User: Which surface of the target, a hydrolase from Alistipes, does this 70-residue minibinder cover?

Target: MAVRNATIAVDFDGTVVTHAYPHIGMDAGAVPVLRELVRNDCRLILLTMRSGHLLDDAVRWFRERDIPLYAVNDNPTQHAWSSSPKVHADLYIDDSALGCPIRFMEGVSRAVADWQEIRRQLVRDGYLD

Starting binder: QREPMILTEEEWEEFRRYNAAQRRRIERRLRRAGRDSREGLRAAYEAAFTPRWYREAIAEIRERLRRRRQ

Modelled complex:
């Protein structure tokens, strides 16, 4: 049975796109998986160290690819029940998180999140069908 | 110019209804055709939940909510 209505926080640089900060790297294969999560009623939070114009660039990256976000560096629903500065999510996807699958893409010197393996884990754990 | 893709809580609630309705239409169509295997449904979802579908759904939701406030 699929887990619906989950709030999922995703990092940007090194997770959704390859590492190229302050520029935007290549799509790491995230787009189709993020779309699957959204059609399964998951709420995506962009959780990134980017700020100012660099944050606007990342938000635009999602807009240009028509991937809806619930929030950016925030969880609006959290404010009703917690004043914690940690952004609450049911799941965090970040290439720096212990246990996040990573891989090296052709022509890229730093590892990036492995969305093929992430998808397998999302299916295993009931976030995707 | 593209619509903003950060949705309010109210917009998310409507969007959830749009997603469920789309999934049900696809499921019924494939079941009637005898093509409702796991692989068949996944392929149909990918074909139906396009970038254009998201844009149009969100635009329609925003228009409906705007009309309700009038």
């Amino acid at each position: 049975m699929a887990v619906r209505n989950a709030t999922i926080a995703v990092d940007f640089d090194g997770t959704v796109v390859t590492h190229a900060y302050p520029h935007i790297g290549m799509d790491a294969g995230a787009v189709p998986v993020l779309r699957e999560l959204v059609r399964n009623d998951c709420r995506l939070i962009l959780l990134t160290m980017r700020s100012g114009h660099l944050l606007d660039d990342a938000v635009r990256w999602f807009r240009e690819r028509d991937i809806p976000l619930y929030a950016v560096n925030d969880n609006p629903t959290q404010h009703a029940w917690s004043s914690s500065p940690k952004v609450h999510a049911d799941l965090y996807i970040d290439d720096s998180a212990l246990g996040c699958p990573i891989r090296f893409m052709e022509g890229v010197s730093r590892a990036v999140a492995d969305w093929q393996e992430i998808r397998r884990q999302l299916v295993r754990d009931g976030y995707l069908d | 110019q593209r619509e903003p893709m950060i949705l309010t809580e109210e917009e998310w609630e409507e969007f959830r209804r749009y997603n469920a309705a789309q999934r049900r239409r696809i499921e019924r169509r494939l079941r009637r055709a005898g093509r409702d295997s796991r692989e068949g449904l996944r392929a149909a979802y990918e074909a139906a939940f396009t970038p254009r579908w998201y844009r149009e759904a969100i635009a329609e939701i925003r228009e409906r909510l705007r009309r309700r406030r009038q």

Reply: It covers the target's loop from D66 to Y70 and a neighboring, highly charged stretch from R35 to R43, using its N-terminal loop and three helices. All structures and outcomes here are model predictions, untested by experiment. Each step edits the template, meaning the best binder so far.

User: Following F15R+R23E, how does binding compare with the starting template?

Reply: It is predicted to be far worse, with no reliable pose. In the binder's first helix, F15 rests against target V38 and P68, while R23 pairs with target D41 and hydrogen-bonds to the R39 backbone. Putting charge on a nonpolar patch could hurt, as could facing an acid with another acid.

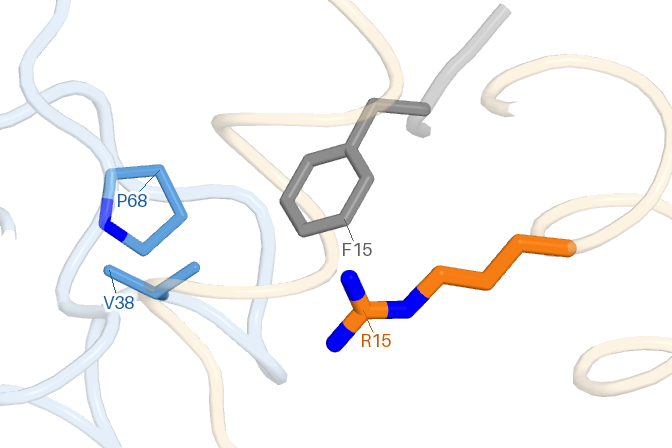
F15R near target V38 and P68, overlaid on the template's pose, with the old side chain gray, the new one orange and target residues blue. These views use one predicted model apiece and draw its polar contacts as dashes; the text goes by what most predictions agree on, which may be fewer bonds.

User: Does E13Q make the binder stickier?

Reply: No, it is modelled as about equally sticky, so the template stands. E13, in the first helix, forms a salt bridge with target R43, which neutral glutamine hardly reaches. That bridge appears dispensable, perhaps because binder E9 also pairs with R43.

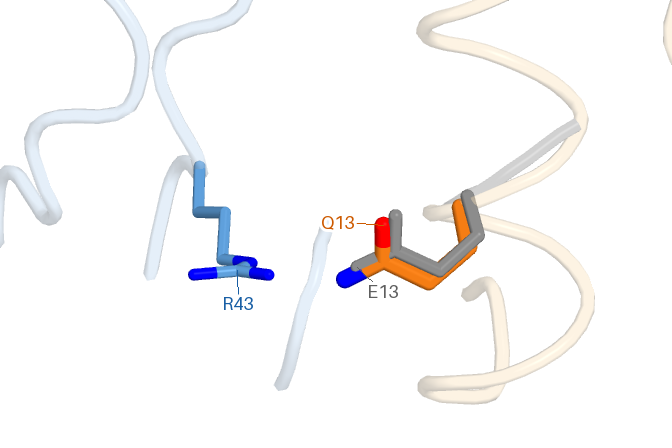
E13Q beside target R43.

User: Give me a call on I6L: keep, cut, or indifferent?

Reply: Cut; predicted binding worsens. I6, in the N-terminal loop, lies against target L69, and the leucine variant has no dependable pose. Isoleucine branches closer to the backbone, which may suit this extended segment, but the contacts do not settle the cause.

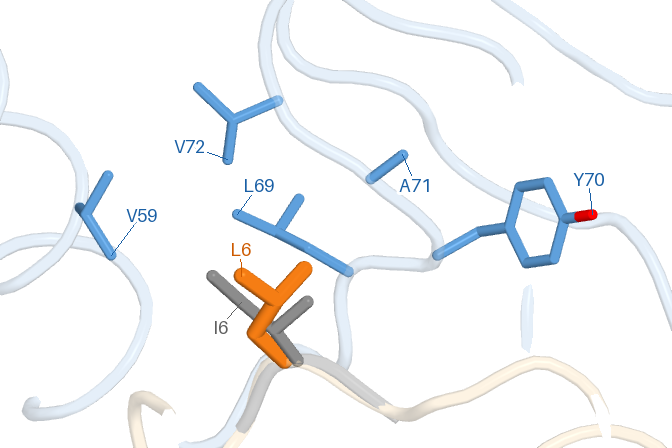
I6L near target V59, L69, Y70, A71 and V72.

User: Is it true that M5F would leave binding unaffected?

Reply: No, binding is expected to drop, and the placement becomes uncertain. In the same loop, M5 nestles among target R63, D66, I67 and P68 and makes a backbone hydrogen bond with L69. A rigid ring may fit poorly where flexible methionine can bend.

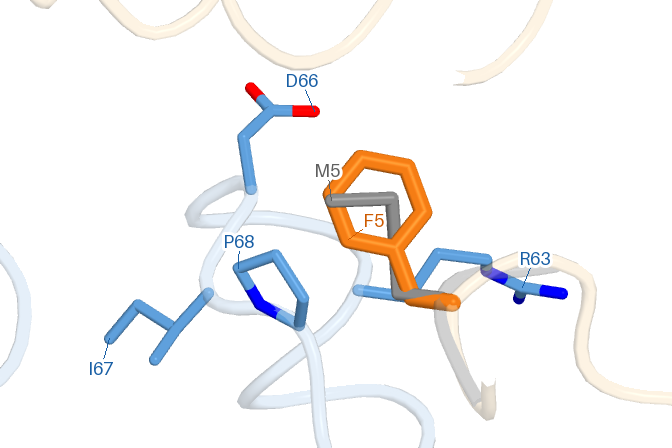
M5F among target R63, D66, I67 and P68.

User: How does R42S+Y54W compare with the template?

Reply: It is predicted to bind worse, without a trustworthy pose. Binder R42, in the second helix, pairs with target E36, though it also lies near the positive R119. Y54, in the third, touches target R35 and V38 and hydrogen-bonds to the R35 backbone. Either the loss of the salt bridge or tryptophan's bulk could be responsible.

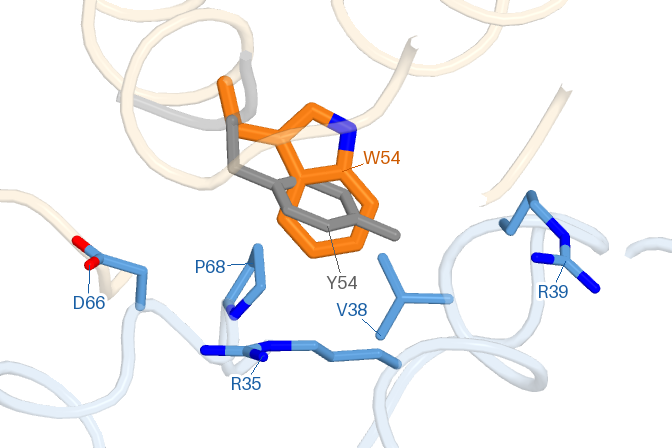
Y54W near target R35, V38, R39, D66 and P68.

User: Does Y54Q make it stickier?

Reply: Yes, it is predicted to be stickier, and it becomes the template. Glutamine gives up tyrosine's contacts with target R35 and V38, instead hydrogen-bonding to the D66 backbone and leaning on P68. A slimmer polar side chain seems to suit this loop, even though binder E13 loses its salt bridge and I58 its contact with target P68.

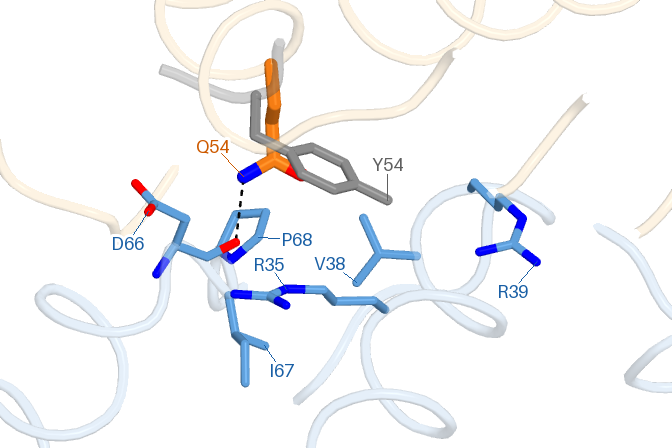
Y54Q with target R35, V38, R39, D66, I67 and P68.

User: Keep or cut E3D+A20R?

Reply: Keep; computed binding improves, and both edits enter the template. In the N-terminal loop, E3 only grazes target R63, whereas the shorter D3 forms a salt bridge with it and touches V59. Binder P4 also settles against R63. In the first helix, A20 has no lasting contact, and R20 just brushes target D41. The contacts point toward D3, but the two effects cannot be separated.

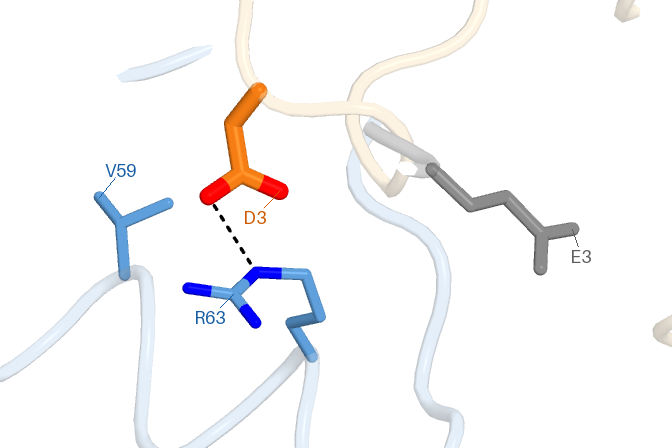
E3D near target V59 and R63, with the earlier binder overlaid on the new pose.

User: Would D3T+R20H leave binding unaffected?

Reply: No, predicted binding falls sharply. Threonine cannot form D3's salt bridge and scarcely meets target R63, and binder P4 loses its contact there too. H20 gives up arginine's light touch on target D41. The step removes charge opposite two complementary target residues, so either edit may contribute.

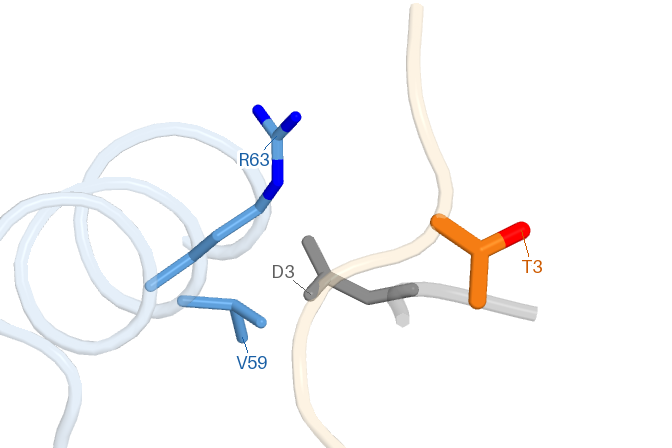
D3T near target V59 and R63.

User: Following R16Q+E27R, how does binding compare?

Reply: It is predicted to be better, making this the template. In the first helix, R16 hydrogen-bonds to the backbone of target D41 but sits near the positive R43. Q16 retains that bond, removes the like-charge pairing and adds a hydrogen bond to target N5. Further along, position 27 makes no persistent contact with either side chain. Q16 offers the clearer explanation, though R27 could help through overall charge or helix stability.

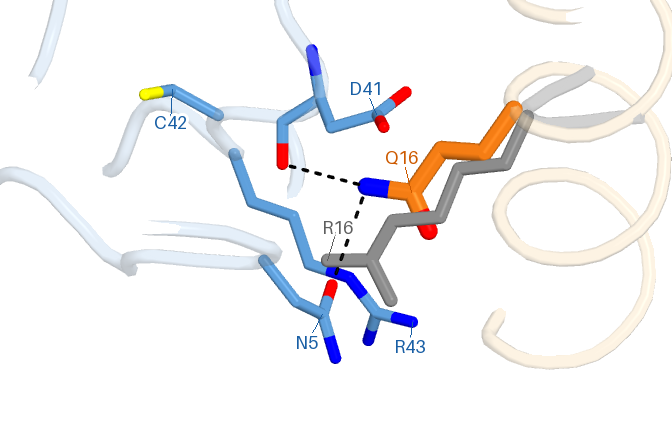
R16Q beside target N5, D41, C42 and R43.

User: Is the binder stickier with E9I?

Reply: No, it is modelled as far less sticky, with no convincing pose. Near the start of the first helix, E9 forms a salt bridge with target R43 and hydrogen bonds with Y70 and T77. Isoleucine can make none of these, which probably explains the loss.

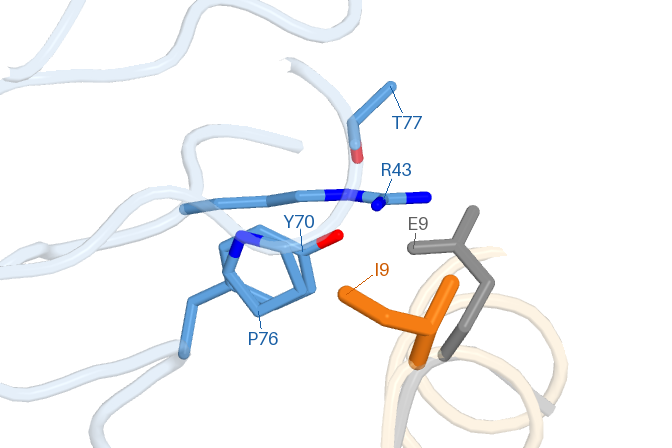
E9I near target R43, Y70, P76 and T77, overlaid on the template's pose.

User: What is your call on R38N+Q54L?

Reply: Cut; expected binding worsens. Binder R38, in the second helix, touches target D129, and asparagine loses that contact. L54 still lies against target D66 and P68, but its side chain cannot supply glutamine's hydrogen bond. Binder R20 also loses the salt bridge it makes with target D41 in the current template. Neither edit can be singled out.

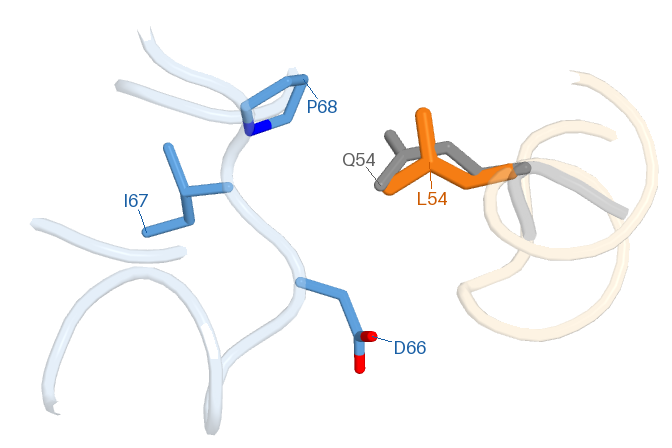
Q54L beside target D66, I67 and P68.

User: Is it true that R20A+P51D would make no difference to binding?

Reply: No, a large drop is predicted. A20 abandons the salt bridge with target D41. At the start of the third helix, P51 rests on target D66; aspartate there gains a bridge to target R35 but puts negative charge beside D66. Binder W12 also loses its hydrogen bond to the target's L69 backbone. The new bridge seems too little to offset all this.

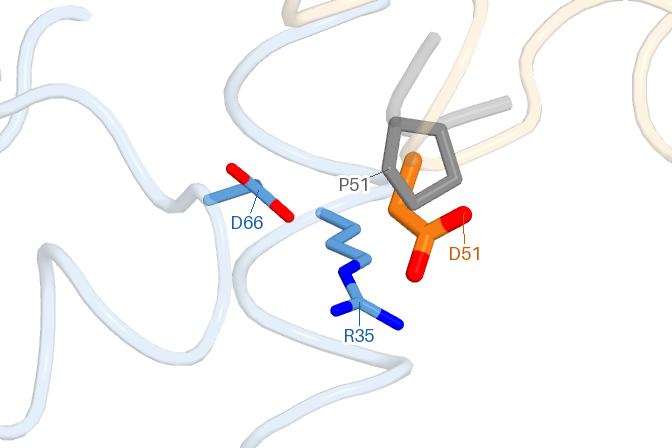
P51D with target R35 and D66.

User: How does R55H compare with the template?

Reply: It is predicted to bind comparably, so R55 stays. This third-helix arginine forms a salt bridge with target D66, and histidine substitutes a hydrogen bond. A polar partner appears sufficient here.

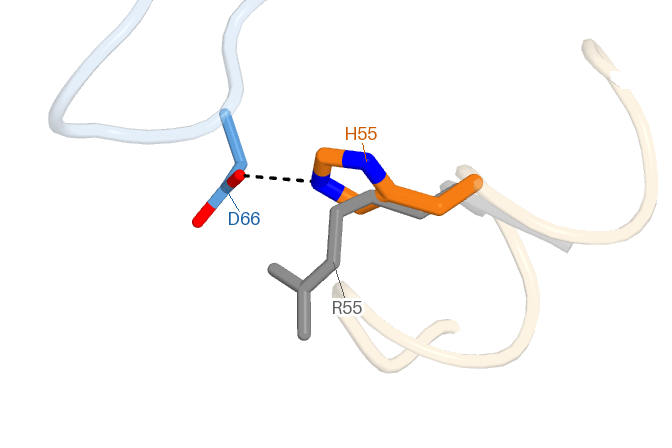
R55H beside target D66.

User: Does Y45R add stickiness?

Reply: No, the computed stickiness is about the same, and Y45 remains. In the second helix, tyrosine lies against target R39, while arginine pairs with target D129 instead. The exchange seems to be an even one.

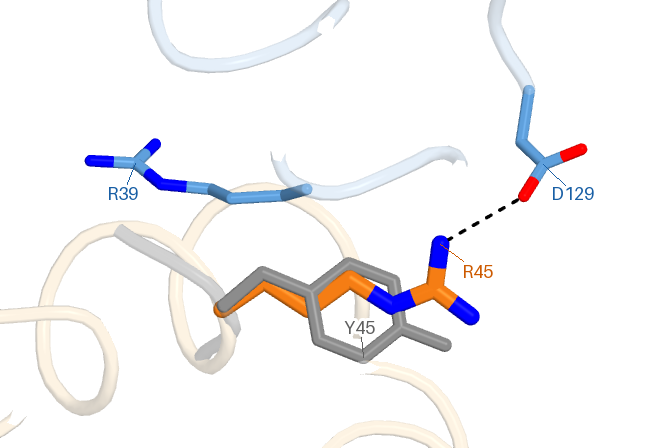
Y45R near target R39 and D129.

User: Keep, cut, or indifferent on W12I?

Reply: Cut; predicted binding is far worse, and no pose is well supported. From the first helix, W12 spans target V38, R43, P68, L69 and Y70 and hydrogen-bonds to the L69 backbone. Isoleucine is hydrophobic too, but probably too small to cover that area, and it lacks the ring's hydrogen-bond donor.

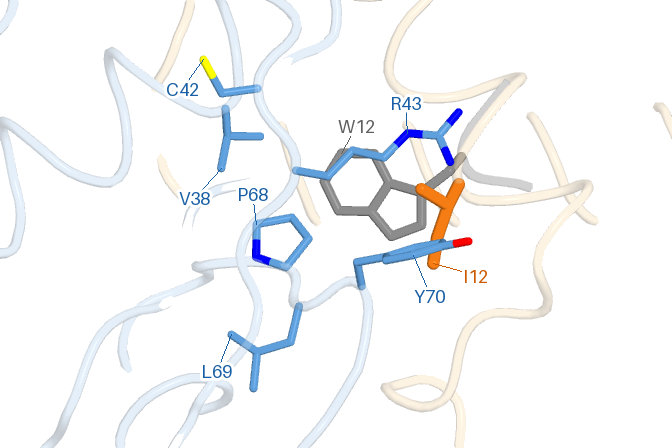
W12I among target V38, C42, R43, P68, L69 and Y70, overlaid on the template's pose.

User: Would binding be unaffected by D3E+E9L?

Reply: No, it is expected to fall steeply, leaving the pose unresolved. E3 keeps the charge that D3 presents to target R63 but lengthens the side chain. L9 cannot make glutamate's polar bonds to target R43, Y70 and T77. Given the result for E9I alone, losing E9 could be enough to explain this.

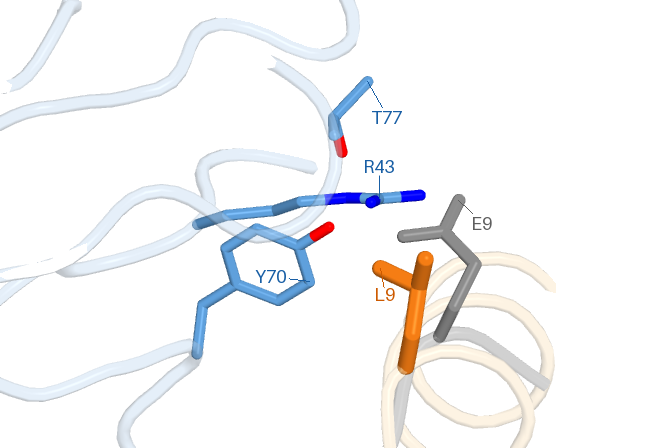
E9L near target R43, Y70 and T77, overlaid on the template's pose.

User: Following N19L, how does the binder compare?

Reply: It is predicted to bind worse. N19, in the first helix, only skims target V38 and R39. Leucine sits more firmly on R39, but binder F15 loses contact with target P68, Q16 its packing on D41, and R20 its bridge to D41. The added contact may come at the cost of unsettling its neighbors.

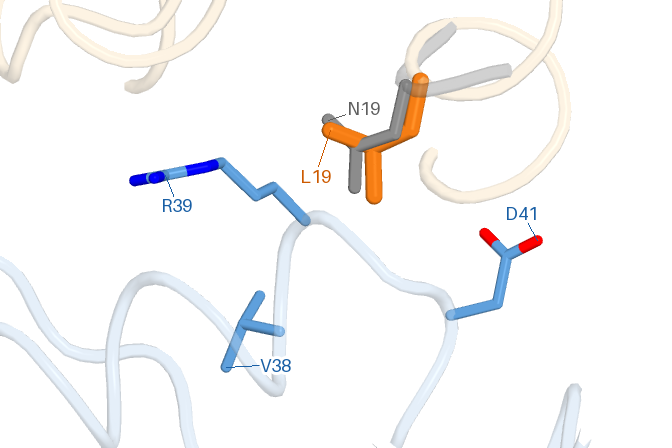
N19L beside target V38, R39 and D41.

User: Does L7Y make it stickier?

Reply: No, it is modelled as less sticky. Like leucine, tyrosine in this N-terminal loop position touches target P68 and keeps the backbone hydrogen bond with L69. However, binder F15 comes away from target V38 and P68, and R20 loses its bridge to D41. The larger ring may shift the first helix.

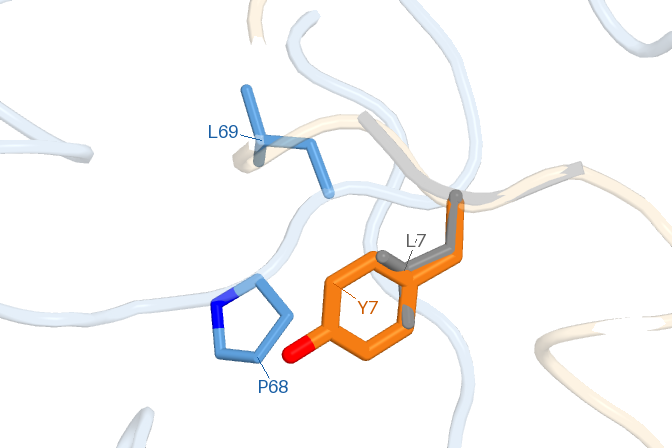
L7Y beside target P68 and L69.

User: Which design is best overall?

Reply: The template carrying E3D+R16Q+A20R+E27R+Y54Q. It is predicted to bind far better than the starting design, with a confidently modelled interface.

Final binder: QRDPMILTEEEWEEFQRYNRAQRRRIRRRLRRAGRDSREGLRAAYEAAFTPRWQREAIAEIRERLRRRRQ

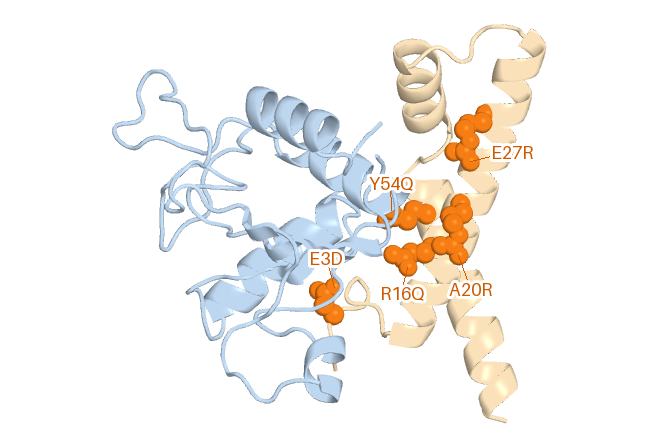
The final complex, with the target pale blue, the binder pale orange and side chains that differ from the start as orange spheres.

User: What does this target want from a binder?

Reply: The predictions favor a closely fitted nonpolar center around target V38, P68 and L69. Binder M5, I6 and L7 suit the loop, with positions 5 and 7 bonding to the target backbone. Position 12 wants tryptophan's broad ring, and F15 probably adds to the same patch.

Around that center, they favor glutamate at binder position 9 for target R43, Y70 and T77, and glutamine at 54 for the D66 backbone. Paired edits give less certain support for binder D3 opposite target R63, neutral Q16 beside R43, and R20 and R23 facing D41. Positions 13, 45 and 55 tolerate the alternatives tried.

The predictions argue against aromatic rings at binder positions 5 and 7, leucine at 6 or 19, a smaller side chain at 12, and hydrophobic replacements for E9. An acid placed beside target D41 or D66 also looks risky, though each appears only in a paired edit.